The target was the DUF234 domain-containing protein from Enterococcus cecorum.

Target sequence: MGSIFEKICTEYLWERLLQNDLSFSFLDLASWWGKNPQTKKQEGIDIMGTFGHTSVFGECKWKNELVDTPVLDQLIHRSQMFPYVDNHYFLFSKTGFTLACQERAEQLDNVELVTLLIFLRICLKFNFAKSCLLC

Starting nanobody, numbered sequentially along the chain: QVQLVESGGGLVQPGGSLRLSCAASGITFPPRSVGWYRQAPGKQRELVARSYSSYKQKYADSVKGRFTISRDNDKSTVYLQMNSLKPEDTAVYYCNIKRRDPDTVEEYDSWGQGTQVTVSS

All structures and binding changes described here came from a computational model of the interface, and none was measured.

The first variant, P30F/V105I, was predicted to bind much more weakly than the starting design. Binder P30, in CDR1, had rested against target N20 and L22, and binder V105, in CDR3, against target H53 and V85. With both side chains enlarged, the model could not place the nanobody reliably. Losing proline's rigidity may have changed the loop, or the extra bulk may not have fitted, but neither edit could be blamed individually. The starting sequence remained the working design.

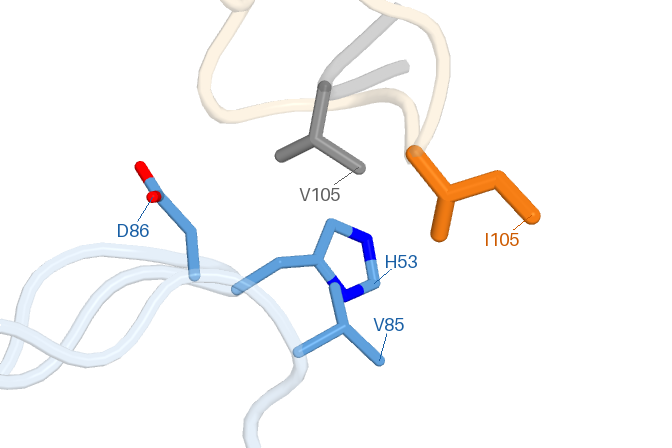
Binder edit V105I is shown near target H53, V85 and D86, with the old side chain gray, the new one orange and the target's residues blue. Dashes in these pictures mark polar contacts in a single prediction; a bond that most other predictions lack is treated as absent in the text.

Y52F/S54R, a pair of edits in CDR2, left predicted binding about the same. Binder Y52 had both leaned against target D109 and hydrogen-bonded to it, whereas F52, lacking the hydroxyl, kept only the packing. Binder S54 had hydrogen-bonded to target D21, and R54 lay against that aspartate and formed a salt bridge with it. Binder K58 also gained a hydrogen bond to the backbone of target E106. The gains and losses may have cancelled, or each may have mattered little. Neither edit was kept.

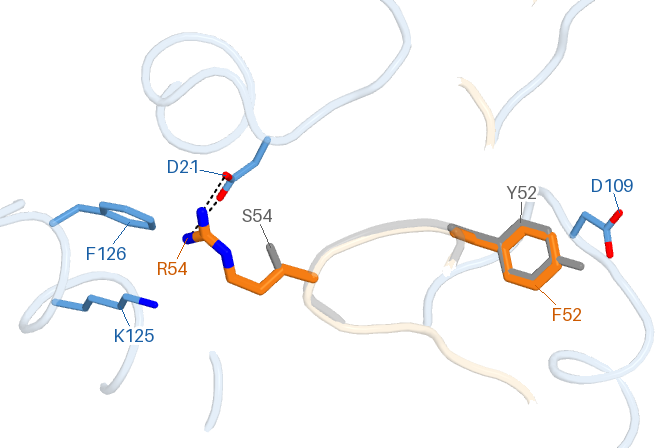
Binder edits S54R and Y52F are shown with target D21, D109, K125 and F126.

With S54Y/Y55Q, the nanobody was predicted to bind more weakly. Binder Y54 lay against target D21 and F126 but did not reproduce the serine's hydrogen bond. Next door, Y55 had contacted target R16, while Q55 met target I122 instead. A carboxylate such as that of D21 is generally better served by a hydrogen-bond donor than by a ring merely resting beside it, so the lost bond was a plausible cost, though the glutamine could also have contributed. The pair was dropped.

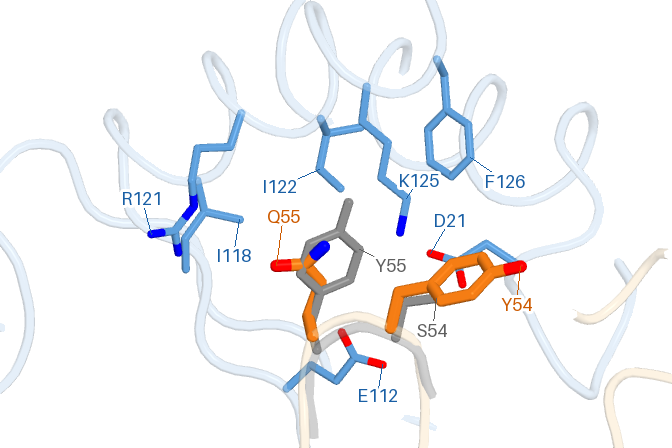
Binder edits Y55Q and S54Y are shown among target D21, E112, I118, R121, I122 and F126.

The variant P30Y/Y52I was predicted to bind far more weakly. It removed the proline that sat against target N20 and L22, along with the tyrosine ring and hydroxyl that engaged target D109. No dependable bound structure emerged, so there were no new contacts to inspect. An aromatic residue at binder position 30 had now appeared in two such variants, which cast suspicion on it, but each time another edit had come along. The working design did not change.

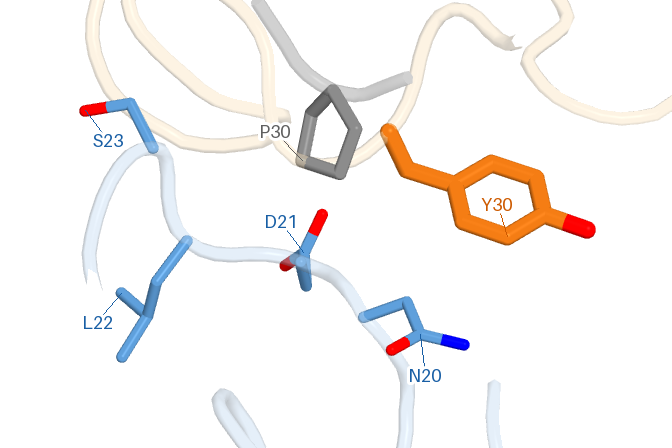
Binder edit P30Y is shown beside target N20, D21, L22 and S23.

Y55F on its own made no appreciable difference to predicted binding. Like the tyrosine, binder F55 touched target R16, and it also reached target I118, R121 and I122. Isoleucines and the aliphatic stretch of an arginine are reasonable neighbours for a phenyl ring, yet the broader contact brought no benefit. The hydroxyl at this position appeared dispensable, and touching more of the target was evidently not enough to improve the design. Y55 stayed in place.

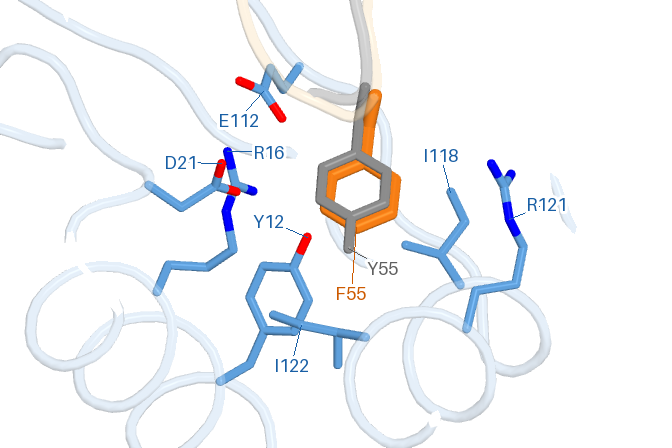
Binder edit Y55F is shown with target residues including Y12, R16, I118, R121 and I122.

Combining F29L in CDR1 with R100E in CDR3 gave a variant predicted to bind much more weakly. Binder F29 had hydrogen-bonded to target N20 through its backbone, and binder R100 had lain against target D86 and formed a salt bridge with it. The model found no convincing way to dock the edited nanobody. Glutamate would have put a negative charge beside an aspartate, making repulsion a likely explanation, although the leucine might also have reshaped CDR1. Both edits were discarded.

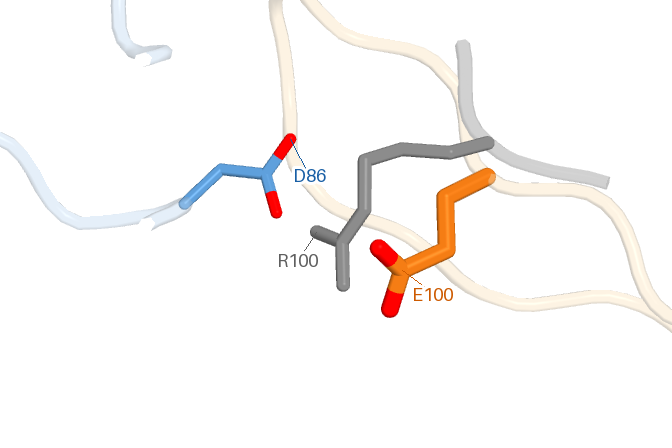
Binder edit R100E is shown next to target D86.

The single edit S54I was predicted to weaken binding. Binder I54 still touched target D21, but its hydrocarbon side chain could not supply the hydrogen bond that serine had made. Because nothing else was edited, this result pointed directly at position 54. Together with the arginine and tyrosine variants, it suggested that D21 needed a polar interaction and that simple contact was a poor substitute. Serine was retained.

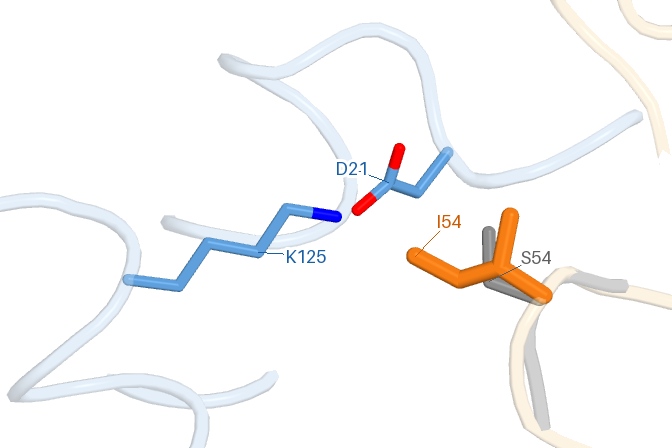
Binder edit S54I is shown with target D21 and K125.

Y52W/Y55Q was predicted to bind more tightly. Binder W52 lay against target D109 without the tyrosine's hydrogen bond, and binder Q55 kept contact with target R16 while also reaching I122. Their neighbours gained interactions too: binder S53 formed a hydrogen bond to target R16, and the backbone of binder S54 formed one to target D21.

The broad indole and the slimmer glutamine may have let CDR2 settle more closely against the target, though neither edit was tested alone. Y55Q had earlier been part of a variant with weaker predicted binding, a reminder that the result for a pair does not describe each member. Both edits were carried forward in the new working design.

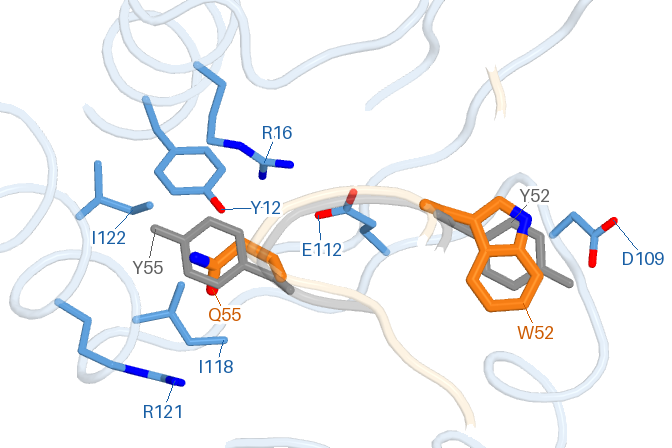
Binder edits Y55Q and Y52W are shown with target residues including R16, D109, E112 and I122.

Adding P31M to this design led to weaker predicted binding. Binder P31 had only grazed target S23, and methionine did no more. The differences appeared on either side of it, where binder R32 gained a hydrogen bond to the backbone of target S23 and binder P30 lost its contact with target N20. Since proline restricts the backbone, P31 may have served mainly to hold CDR1 in shape. The edit was not adopted.

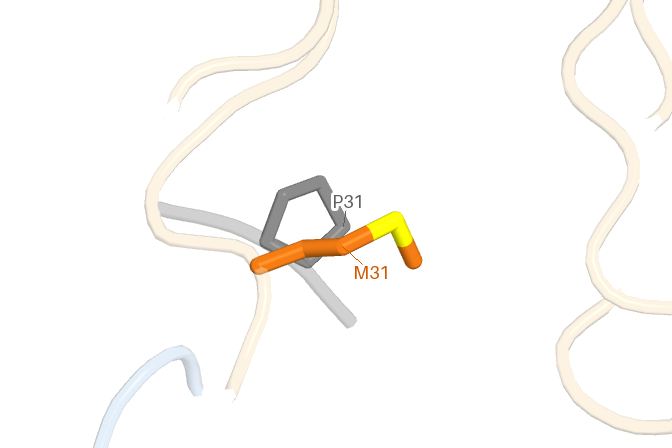
Binder edit P31M is shown with no target residue close enough to be drawn.

F29Y, in the same loop, was predicted to bind more weakly than the working design. By this stage binder F29 made only glancing contact with target N20, and Y29 had no consistent contact with the target. Binder P30 again lost its hold on N20. The added hydroxyl may have shifted the loop, which would mean that a residue contributing little directly could still matter by positioning its neighbour. Phenylalanine was kept.

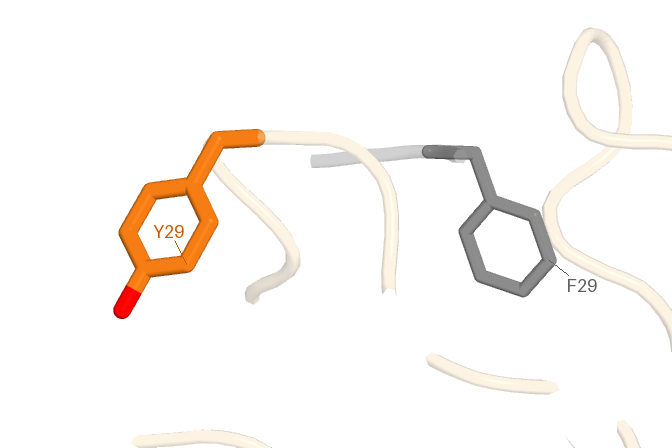
Binder edit F29Y is shown with the old binder laid onto the new pose and no target residue near enough to be drawn.

For R32T/R100I, predicted binding was far weaker. Binder R32 in CDR1 and R100 in CDR3 had each formed a salt bridge with target D86, and the edits replaced both with short, uncharged, branched side chains. The model could no longer settle on a trustworthy complex. Leaving D86 without a positive partner was a reasonable explanation, but this variant could not show whether one arginine mattered more than the other. Neither edit was taken forward.

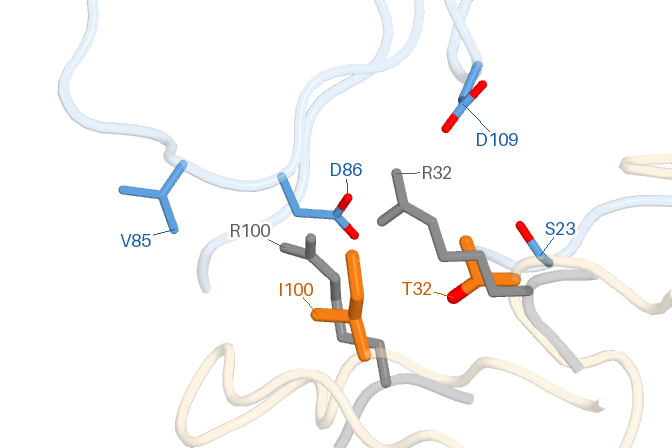
Binder edits R32T and R100I are shown with target S23, V85, D86 and D109.

S54A/D103S was predicted to bind much more weakly. Binder S54 had been hydrogen-bonding to target D21 through both side chain and backbone, whereas A54 merely brushed it. In CDR3, binder position 103 stayed at the fringe of target H53, whether aspartate or serine. Elsewhere, binder P30 gained contact with target L22, and binder K56 lost its packing against target D109. The missing bonds to D21 offered the clearest explanation and agreed with S54I, although an effect of D103S could not be excluded. The variant was set aside.

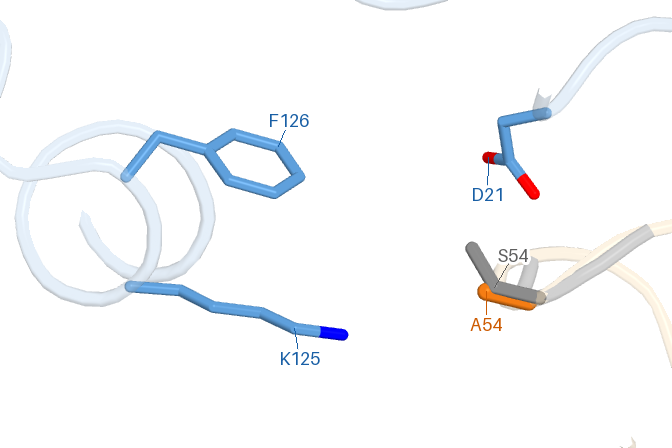
Binder edit S54A is shown with target D21, K125 and F126.

With R100Y alone, the nanobody was predicted to bind more tightly. Binder Y100 still lay against target D86 but gave up the arginine's salt bridge, and binder V105 lost contact with target V85. These losses did not explain the improvement. One possibility was that binder R32 already met the aspartate's need for a positive partner, leaving position 100 free to cover the surface with a less flexible ring. That would also fit the variant that removed both arginines and the one that placed a glutamate here. R100Y joined Y52W and Y55Q in the working design.

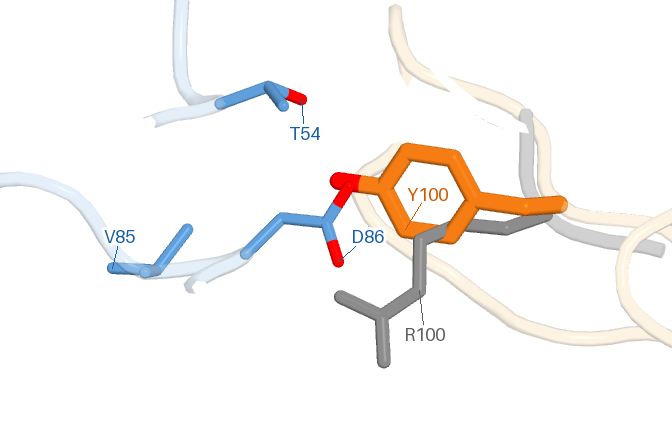
Binder edit R100Y is shown with target T54, V85 and D86.

The pair F29N/S53Y was predicted to weaken binding greatly. Binder F29 had only skimmed target N20, but binder S53 had hydrogen-bonded to target R16 and E112. The edited nanobody could not be positioned with any certainty. Tyrosine carries its hydroxyl much farther from the backbone than serine does, so it may have broken those bonds and crowded the site. Asparagine could separately have disturbed CDR1, given the earlier sensitivity of position 29. Both edits were rejected.

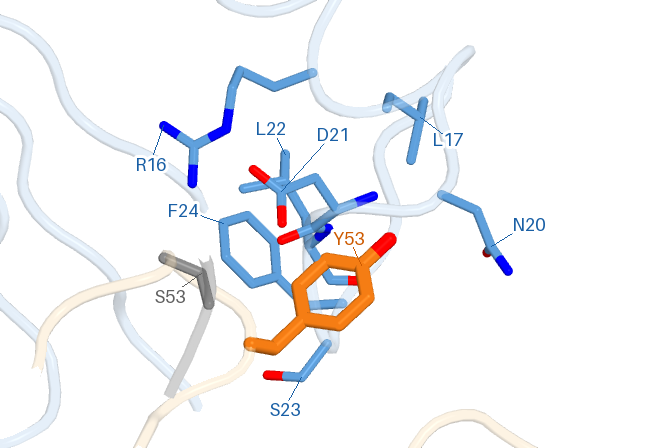
Binder edit S53Y is shown with the variant laid onto the earlier design's pose, near target residues including R16, N20, D21 and L22.

On its own, W52N gave a variant predicted to bind far more weakly. Binder W52 had rested against target D109, and with asparagine in its place the model produced no credible complex. Although asparagine could in principle hydrogen-bond to an aspartate, it offers much less surface than an indole. Tyrosine, phenylalanine and tryptophan had all supported a bound structure, while the isoleucine and asparagine variants had not, suggesting that an aromatic ring mattered more here than polarity. Tryptophan remained.

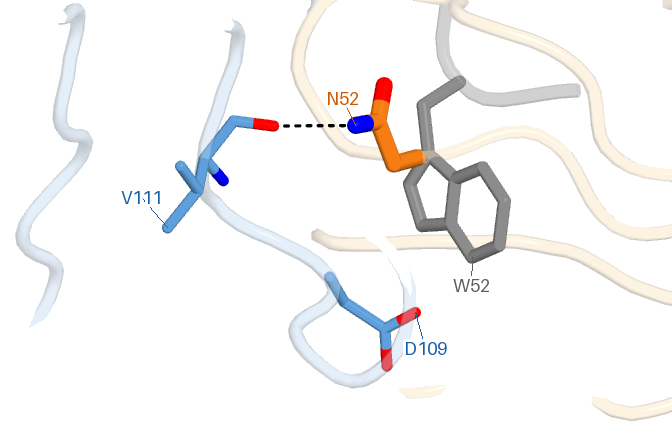
Binder edit W52N is shown beside target D109 and V111.

K56M, another CDR2 edit, was predicted to bind much more weakly. Binder K56 had hydrogen-bonded to the backbone of target A105, L108 and V111, while lying along target D109, V111 and E112. Methionine preserved the packing against D109 and E112 but none of the hydrogen bonds. Binder K58 gained contact with target E106 and a bond to its backbone, which did not compensate. Backbone carbonyls near the end of a helix make a good site for a lysine's ammonium group, and methionine, though similar in length, has no equivalent donor. The lysine stayed.

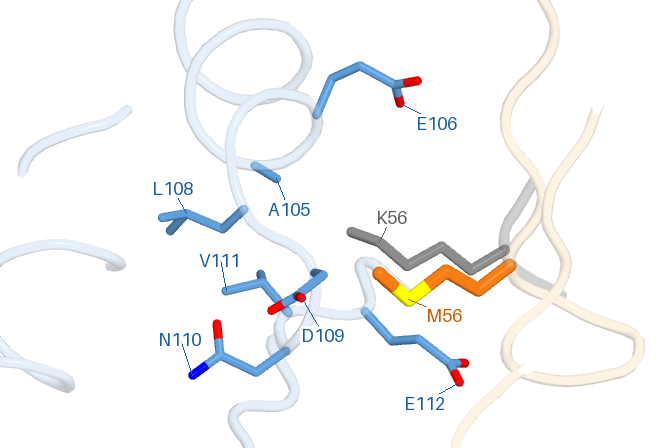
Binder edit K56M is shown with target residues including A105, L108, D109, V111 and E112.

Predicted binding was also far weaker for S54F/V105L. Binder F54 lost the serine's hydrogen bonds to target D21 and made only faint contact with D21, R121 and K125, while binder L105 touched target H53 as valine had. Binder Q55 exchanged its contact with target R16 for a hydrogen bond to R121, and binder K56 no longer lay against target D109 and E112. The bulky ring may have displaced CDR2, consistent with the other variants that lost the polar link to D21, though the leucine's share was unknown. Neither edit was kept.

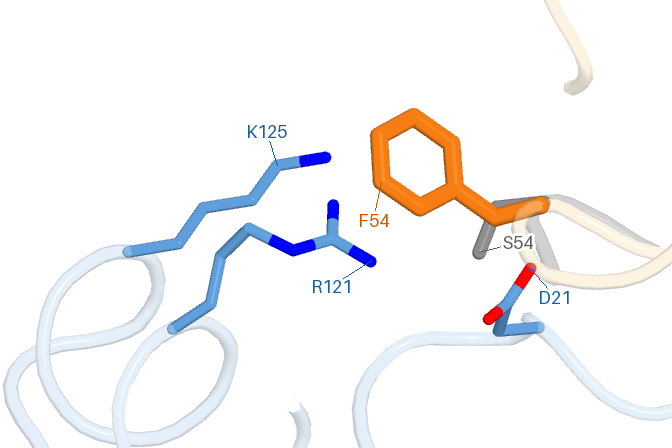
Binder edit S54F is shown with target D21, R121 and K125.

The best design overall was Y52W/Y55Q/R100Y. It had a confidently modelled interface and was predicted to bind much more tightly than the starting nanobody.

Final sequence: QVQLVESGGGLVQPGGSLRLSCAASGITFPPRSVGWYRQAPGKQRELVARSWSSQKQKYADSVKGRFTISRDNDKSTVYLQMNSLKPEDTAVYYCNIKRYDPDTVEEYDSWGQGTQVTVSS

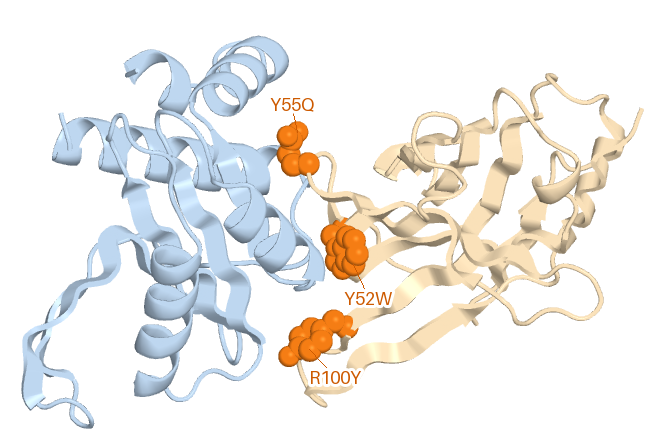
The whole final complex is shown with the target pale blue, the binder pale orange and the side chains that differ from the start as orange spheres.

For this target, the predictions favored an interface carried largely by CDR2. They called for an aromatic ring at binder position 52 against target D109, a lysine at 56 bonding to the backbone of target A105, L108 and V111, and a side chain at 54 that made a polar link to target D21, with serine retained. Binder S53 supplied hydrogen bonds to target R16 and E112, although it was never edited alone. Position 55 was more tolerant, and glutamine did well there alongside W52.

Around target D86, the predictions favored tyrosine at binder position 100, with R32 providing the salt bridge. They also favored keeping binder F29, P30 and P31, which appeared to shape CDR1 near target N20, while framework N73 bonded to the backbone of N20 and V105 rested against target H53. The changes to avoid were nonpolar or aromatic residues at binder position 54, a non-aromatic residue at 52, loss of the lysine at 56 and, more tentatively, an acidic side chain facing target D86 or the removal of all positive charge beside it.